Researcher: The target is a DUF1801 domain-containing protein from Leucobacter tardus.

Target sequence: MPPASPAMFPSDTPVADVLERATGPRRPEVDALLDLFGEITHEPPVVWAGRIIGFGDVEYRYASGHGGRIPLLAFAPGAARHTIYLVSDFSEKWPELLSRLGPHRASTACLYVTRLSALDRDVLRELLERSLAETRAAAA

Starting nanobody sequence: EVKLVESGGGLVQPGGSLRLSCAASGSTKPFINMGWYRQTPGKQRDLVADIWDGGDTRYGDSVKGRFTISRDNTKNTVYLQMNSLKPEDTAVYYCYGMLSLREEYWGQGTQVTVSS

Co-folded model of the target and the binder:
């Protein structure tokens, strides 16, 4: 059976096309997220999976020999909320940060935010920096 | 161990319909993305449709308006309603799921054949 193509792959899709998924007050907040993620990673934004704005591009490999590529940090604009992708189980790793962040919902690997303006920006930055550090360490 | 199991494939006449299902087992965590890719011999797997845990959907150009993806979050199950099937839709259809950006899973595939 030939190897499957990974679904998570960077593309030439214009970033501008994905930014339009955010509407109303969230649209200028996406510009703030672009600036913040770029500042933290020192990487340009690239579209992954048709909807994810990823910063950085690192290879990972499991002991089985299977692997793929992931961004160092990523988010997806949306009409109802922003989705920020973080290391798995981030809410169990850093509950004190999440308790200070402001309104959000956390899943296993996603942080959902209706409004960036309602968050503590310093807490968000620290959360992103911790997730970045773990992602870099796992790739090394 | 995480497994994705497809069902609902088969033989159908042009213009017909099929409903594919894919159930995930072996994970207590919800998937952030589930979807369907298809493959014909000698080609790469192409996106058919996917759905994210926020409800956003994506469709391949050749299936827009004919196929509908939906998901039951309570069961970690994704469905693909395929209407107005054409011979060009003949392929092996693979269920796909992501627990995180680096945790991807594929099903074994189910054959869909559209012919007279």
């Amino acid at each position: 059976m030939p190897p499957a193509s990974p679904a998570m792959f960077p593309s030439d899709t214009p970033v501008a096309d994905v930014l339009e998924r955010a509407t109303g007050p969230r649209r200028p907040e996406v510009d703030a997220l672009l600036d913040l993620f770029g500042e933290i990673t020192h990487e340009p934004p690239v579209v992954w999976a048709g909807r994810i704005i990823g910063f950085g591009d690192v290879e990972y490999r499991y002991a089985s020999g299977h692997g793929g590529r992931i961004p160092l940090l990523a988010f997806a604009p949306g009409a109802a909320r922003h989705t920020i992708y973080l290391v798995s189980d981030f809410s169990e790793k850093w509950p004190e940060l999440l308790s200070r962040l402001g309104p959000h919902r956390a899943s296993t690997a996603c942080l959902y935010v209706t409004r960036l303006s309602a968050l503590d920006r310093d807490v968000l930055r620290e959360l992103l920096e911790r997730s970045l550090a773990e992602t870099r360490a796992a790739a090394a | 161990e995480v497994k994705l199991v497809e069902s609902g494939g088969g033989l159908v006449q042009p213009g017909g319909s099929l409903r594919l299902s894919c159930a995930a087992s072996g994970s207590t965590k919800p998937f952030i993305n589930m979807g369907w890719y298809r493959q014909t011999p000698g080609k790469q797997r192409d996106l058919v449709a996917d759905i994210w845990d926020g409800g956003d959907t994506r469709y391949g150009d050749s299936v827009k308006g004919r196929f509908t993806i939906s998901r039951d979050n309570t069961k970690n199950t994704v469905y693909l309603q395929m209407n107005s099937l054409k011979p060009e839709d003949t392929a092996v259809y693979y269920c796909y799921g992501m627990l995180s950006l680096r945790e991807e899973y594929w099903g074994q595939g189910t054959q869909v054949t559209v012919s007279s």

All structures and binding outcomes here are predictions, with no measurements behind them.

How does I32K+S100G rate as a change to the binder?

Modeller: Very harmful, most likely. In CDR1, I32 rests against the target's Y85 and C110, while S100 in CDR3 only grazes target S88 and A109. The variant cannot be placed reliably. A charge at a hydrophobic contact or a floppier CDR3 could be responsible.

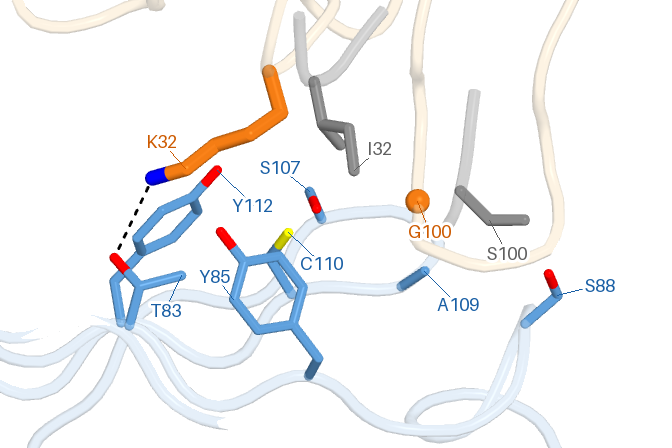
I32K+S100G, with old side chains gray, new ones orange and target residues, including Y85, S88 and C110, blue. Each close-up shows one of several predicted models, with close polar atoms joined by dashes; some don't hold up in repeat predictions, and the text doesn't count them.

Researcher: Could D53P+R102P give the binder a tighter hold?

Modeller: No, a far looser one is predicted. D53 in CDR2 hydrogen-bonds to target Y112, and the backbone of R102 in CDR3 to target Y60 and Y62. No dependable binding arrangement emerges afterwards. Proline constrains the backbone and lacks an amide hydrogen, so either loop may be distorted.

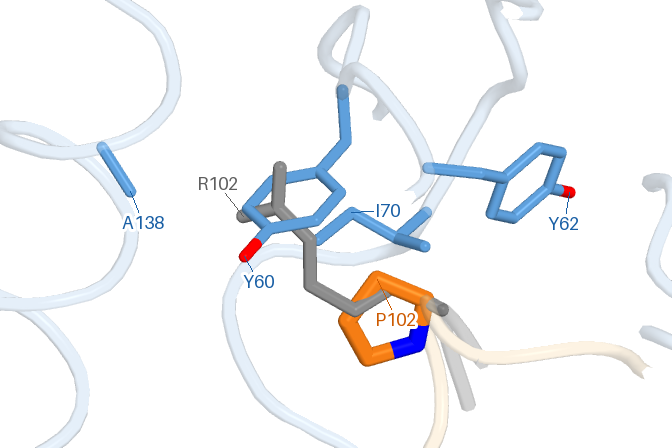
R102P beside target Y60, Y62 and I70.

Researcher: Would L101N+E104R compromise the hold?

Modeller: Yes, severely, by the prediction. In CDR3, L101 nestles against target M8, P71 and Y85, and E104 hydrogen-bonds to the target backbone at A7 and M8. The new contacts are uncertain, but losing either a hydrophobic anchor or a hydrogen-bond acceptor could explain it.

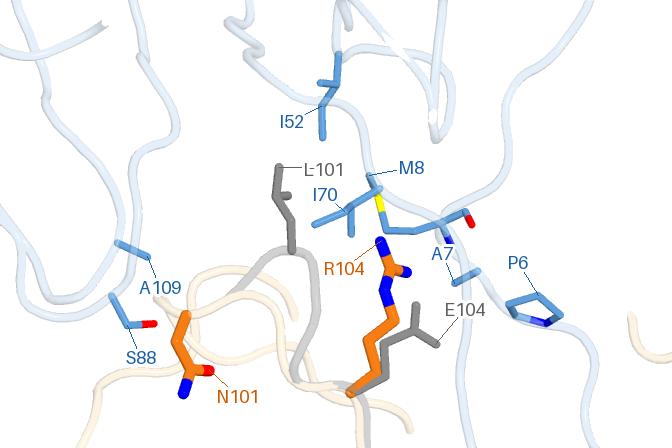
L101N+E104R laid onto the earlier design's pose, near target A7, M8 and I70.

Researcher: Would L101Y be preferred over the starting design?

Modeller: No, the starting design is predicted to bind far better. The variant has no trustworthy placement. Since the leucine occupies a largely hydrophobic patch, I suspect tyrosine's hydroxyl is hard to bury there.

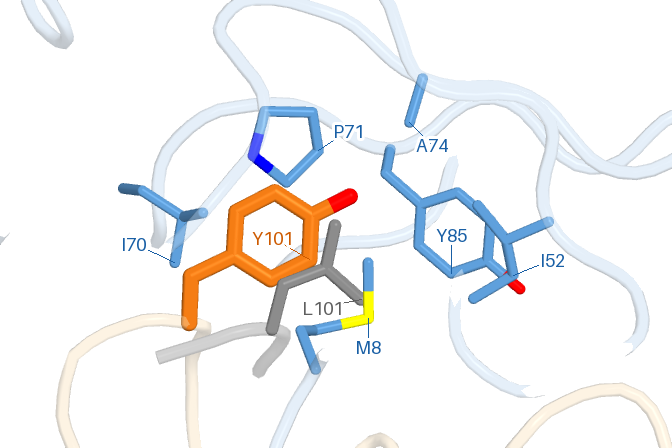
L101Y among target M8, P71, A74 and Y85.

Researcher: How would you rate K29P+L101F?

Modeller: Beneficial, most likely, and it becomes the best design so far. F101 keeps leucine's contacts and also reaches target I52, I70 and A74, while binder S100 gains a hydrogen bond to target S88. In CDR1, P29 gives up lysine's salt bridge to target D89 and only brushes target T108. A ring without a hydroxyl plausibly fills the pocket better, though neither change is tested alone.

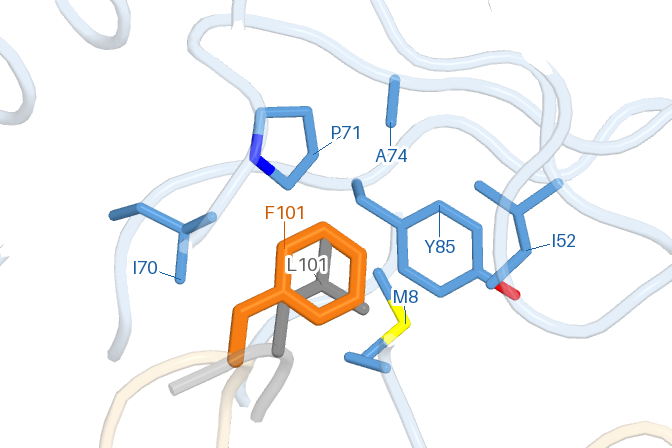
L101F among target M8, I52, I70, P71, A74 and Y85.

Researcher: Could adding I32K+R102T tighten the hold?

Modeller: No, the modelled hold is much looser. K32 still meets target C110 and hydrogen-bonds to target Y112, but loses isoleucine's contact with target Y85. Where R102 lies along target Y60, Y62 and I70, threonine reaches only Y60. The lost packing may outweigh the new hydrogen bonds, here and elsewhere.

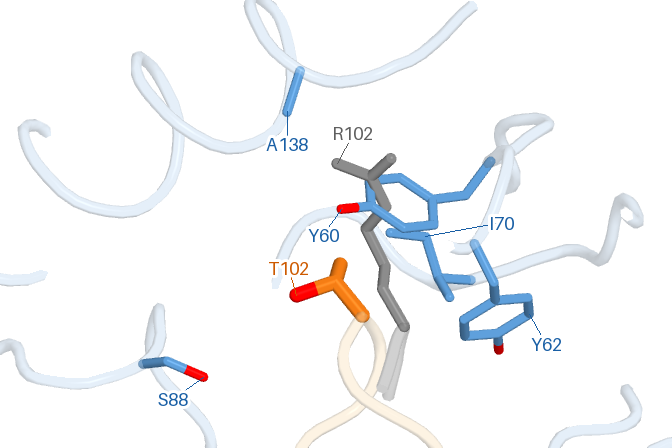
R102T beside target Y60, Y62 and I70.

Researcher: Is S100E likely to weaken the hold?

Modeller: Yes, a large loss is expected. The small serine hydrogen-bonds to target S88, and with glutamate the binder finds no reliable position. A longer, charged side chain may not fit there, and the nearby target D89 could repel it.

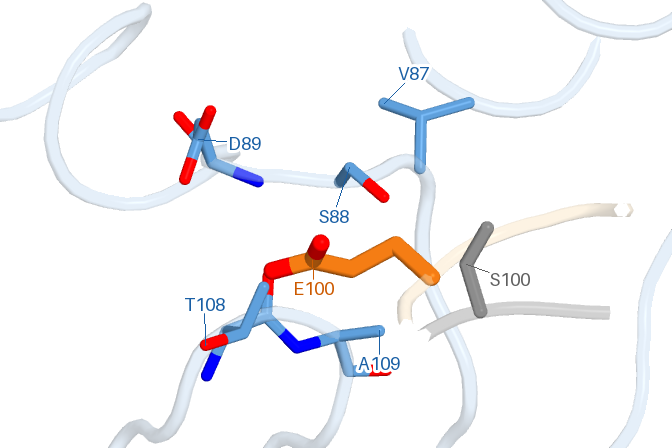
S100E laid onto the earlier design's pose, near target S88, D89 and T108.

Researcher: Would P30F be preferred over the best design so far?

Modeller: Yes, it is predicted to bind better, and it is kept. P30 in CDR1 has no lasting contact, whereas phenylalanine leans on target S107, probably covering more surface. The framework contacts also shift along the target's N-terminus: binder Y37 gains target P3 and a hydrogen bond to the S5 backbone, and binder Q44 meets target M1, while packing against target P6 is lost.

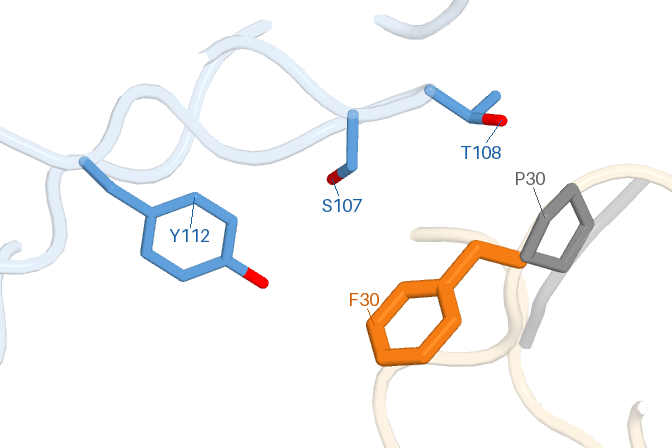
P30F near target S107, T108 and Y112.

Researcher: How does W52Y rate?

Modeller: Most likely very harmful in this design. W52 in CDR2 spans target A7, M8, A49, R51 and I52, and tyrosine keeps only M8 and A49. Binder Y37 and Q44 also lose hydrogen bonds to the target's N-terminal backbone. With the rest of this sequence, the smaller ring seems to give up coverage without compensation.

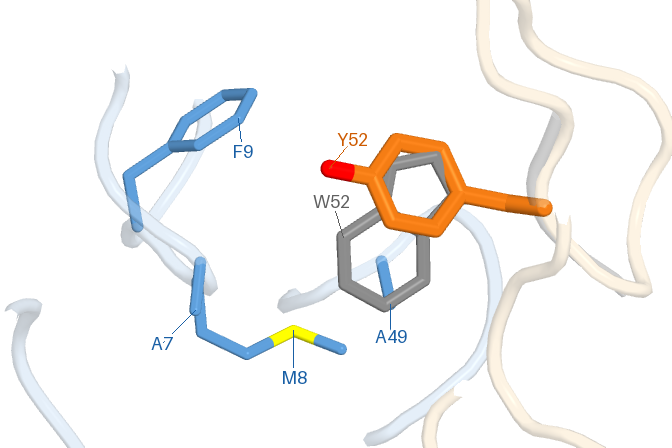
W52Y near target A7, M8 and A49, with the old binder laid onto the new pose.

Researcher: Could L99E+R102W strengthen the grip?

Modeller: No, it is computed to be far weaker. L99 in CDR3 skims target A109, while glutamate lies against target T108. W102 retains target Y60 and I70 and trades A138 for T135. Binder Y37 and Q44 again lose their bonds to the target backbone. The local contacts don't explain so large a drop.

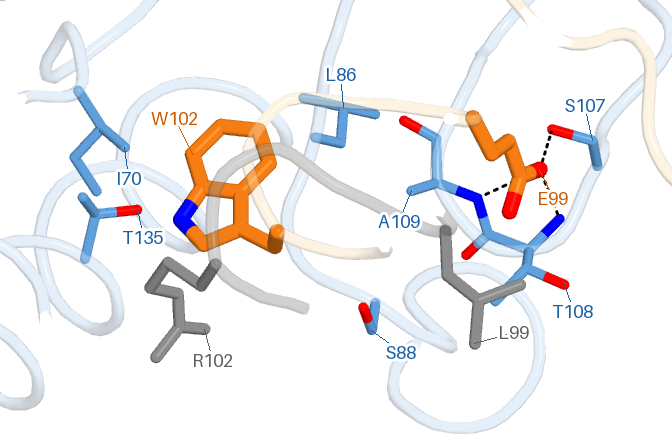
L99E+R102W near target I70, T108, A109 and T135.

Researcher: Would R58A+F101M compromise binding?

Modeller: Yes, it is predicted to weaken. Alanine removes the hydrogen bonds from R58 in CDR2 to the target backbone at S5 and P6. M101 preserves most of phenylalanine's contacts but misses target I70. Flexible methionine may fill the pocket less well, though either change could carry the cost.

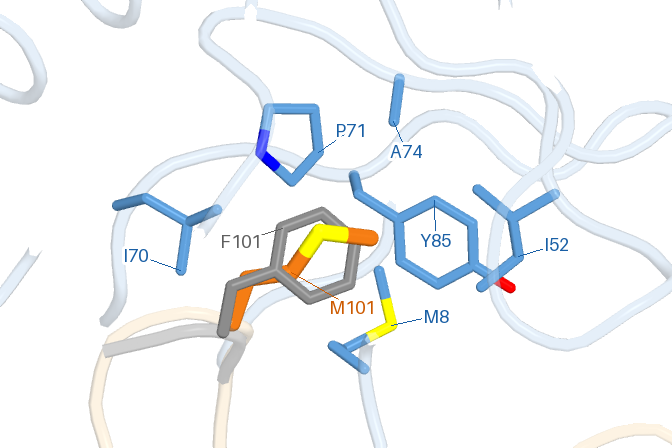
F101M among target M8, I70, P71 and Y85.

Researcher: Would D56Y+R58P be favored over the best design so far?

Modeller: No, their predicted binding is about equal, so the pair is not adopted. D56 in CDR2 forms salt bridges with target R21 and R51, whereas tyrosine rests against target G50 and R51. P58 loses arginine's bonds to the target backbone. The aromatic packing may offset the missing polar contacts.

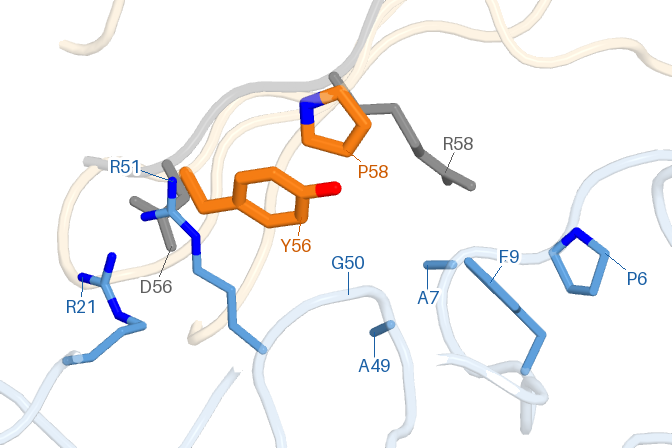
D56Y+R58P near target P6, R21, G50 and R51.

Researcher: What is your rating of F101E+E104Q?

Modeller: Very harmful, in all likelihood. Of the target pocket around F101, glutamate touches only M8 and Y85, and the backbone hydrogen bond to target Y62 disappears. Q104 meets target M8, giving up E104's contact with target Y62 and hydrogen bond to H66. Charge in a hydrophobic pocket is a plausible cause, though this step doesn't isolate it.

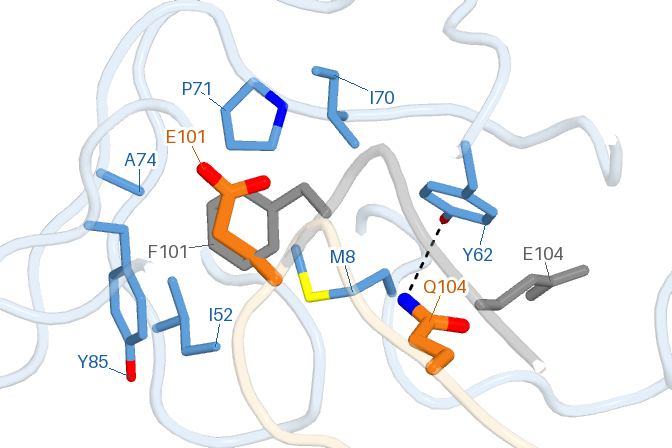
F101E+E104Q among target M8, Y62, I70 and Y85.

Researcher: Could W52Y+R102L give a tighter hold?

Modeller: Yes, a far tighter one is predicted, and both changes are carried forward. L102 keeps target Y60 and A138, lets go of I70 and adds a hydrogen bond from its backbone to Y60. Y52 loses target M8, R51 and I52, but sits against A7, A49 and G50 and hydrogen-bonds to the A7 backbone. Binder Y37 also gains a hydrogen bond to target H66, while binder D56 loses its salt bridge to target R21.

Since W52Y alone fares badly on the same design, R102L makes the difference, perhaps by letting the binder seat differently. Whether leucine needs the tyrosine is untested.

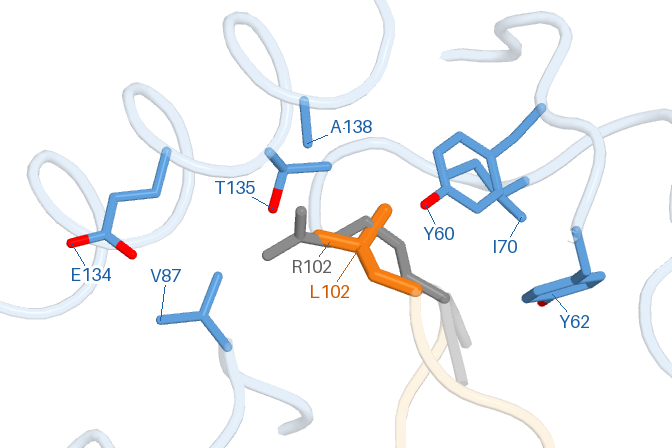
R102L beside target Y60, I70 and A138.

Researcher: Would D56I+L102E loosen that hold?

Modeller: Yes, the expected loss is large. I56 touches target F9 in place of G50 and R51, forfeiting the salt bridge to R51. E102 stays against target Y60 and bonds to the target's S88 backbone, but loses A138 and the hydrogen bond to Y60. Removing a paired charge and adding one at a nonpolar contact could each hurt.

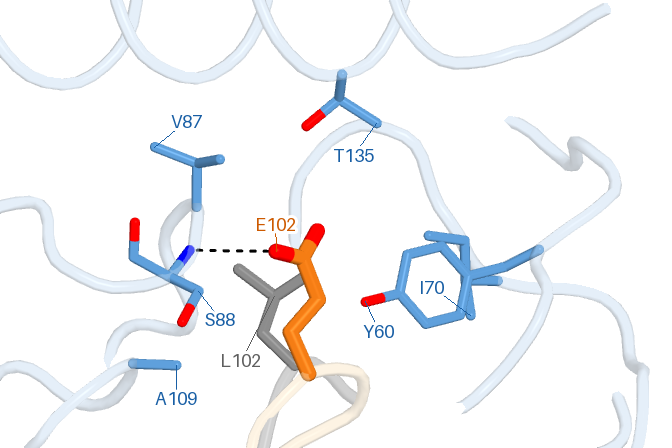
L102E near target Y60 and S88, with the old binder laid onto the new pose.

Researcher: Would R58Q be preferred for engaging the target?

Modeller: No, the best design so far is predicted to bind much better. Glutamine keeps arginine's contact with target F9 but loses its hydrogen bond to the target's P6 backbone. Elsewhere, binder N33, L47 and D53 lose interactions with target A7, S5 and Y85, respectively. Arginine may steady this particular arrangement, though the neutral D56Y+R58P step shows it is not always needed.

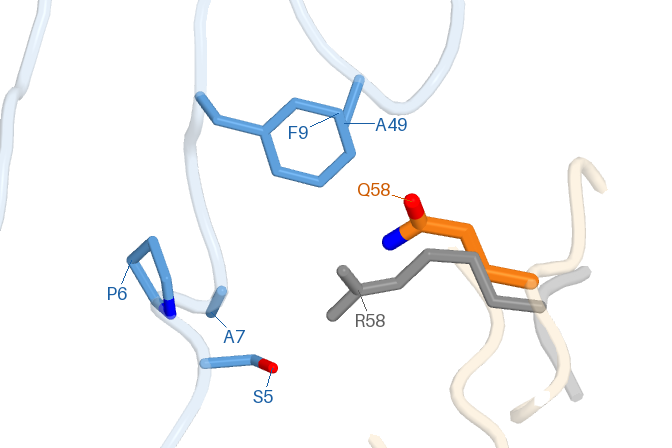
R58Q near target S5, P6, A7 and F9.

Researcher: Which design is best overall?

Modeller: The one carrying K29P+P30F+W52Y+L101F+R102L. It is predicted to bind far better than the start, with a confidently modelled interface.

Final sequence: EVKLVESGGGLVQPGGSLRLSCAASGSTPFFINMGWYRQTPGKQRDLVADIYDGGDTRYGDSVKGRFTISRDNTKNTVYLQMNSLKPEDTAVYYCYGMLSFLEEYWGQGTQVTVSS

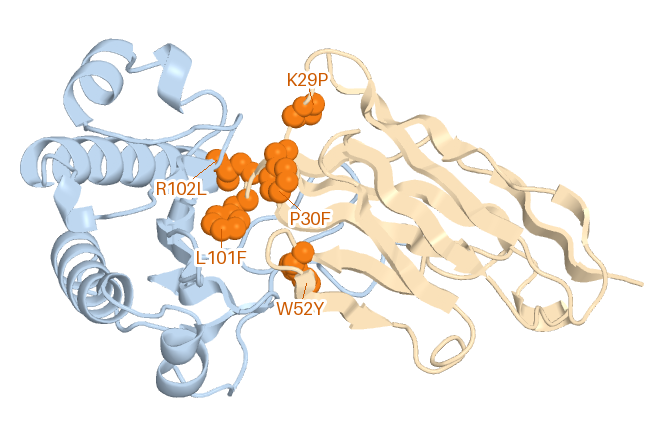
The whole final complex, with the target pale blue, the binder pale orange and side chains that differ from the start as orange spheres.

Researcher: What does this target want from a binder?

Modeller: The predictions favor a hydrophobic CDR3 tip, with phenylalanine at 101 in the pocket lined by target M8, I70, P71, A74 and Y85, and leucine at 102 against target Y60 and A138. Polar binder residues flank it: the small S100 and acidic E103 bond to target S88, and E104 to target S64 and H66.

In CDR1, they favor an aromatic residue at 30 and the hydrophobic I32 against target Y85. In CDR2, tyrosine at 52 is favored only alongside L102, D56 pairs with target R51, and R58 bonds to the target's N-terminal backbone. The binder's framework residues Y37, Q44, R45, L47 and W106 cradle that same segment.

The clearest things to avoid are tyrosine at binder position 101, glutamate at 100 and glutamine at 58. Lysine at 32, asparagine or glutamate at 101, and proline, threonine, tryptophan or glutamate at 102 also look unfavorable, though each appears only alongside another change.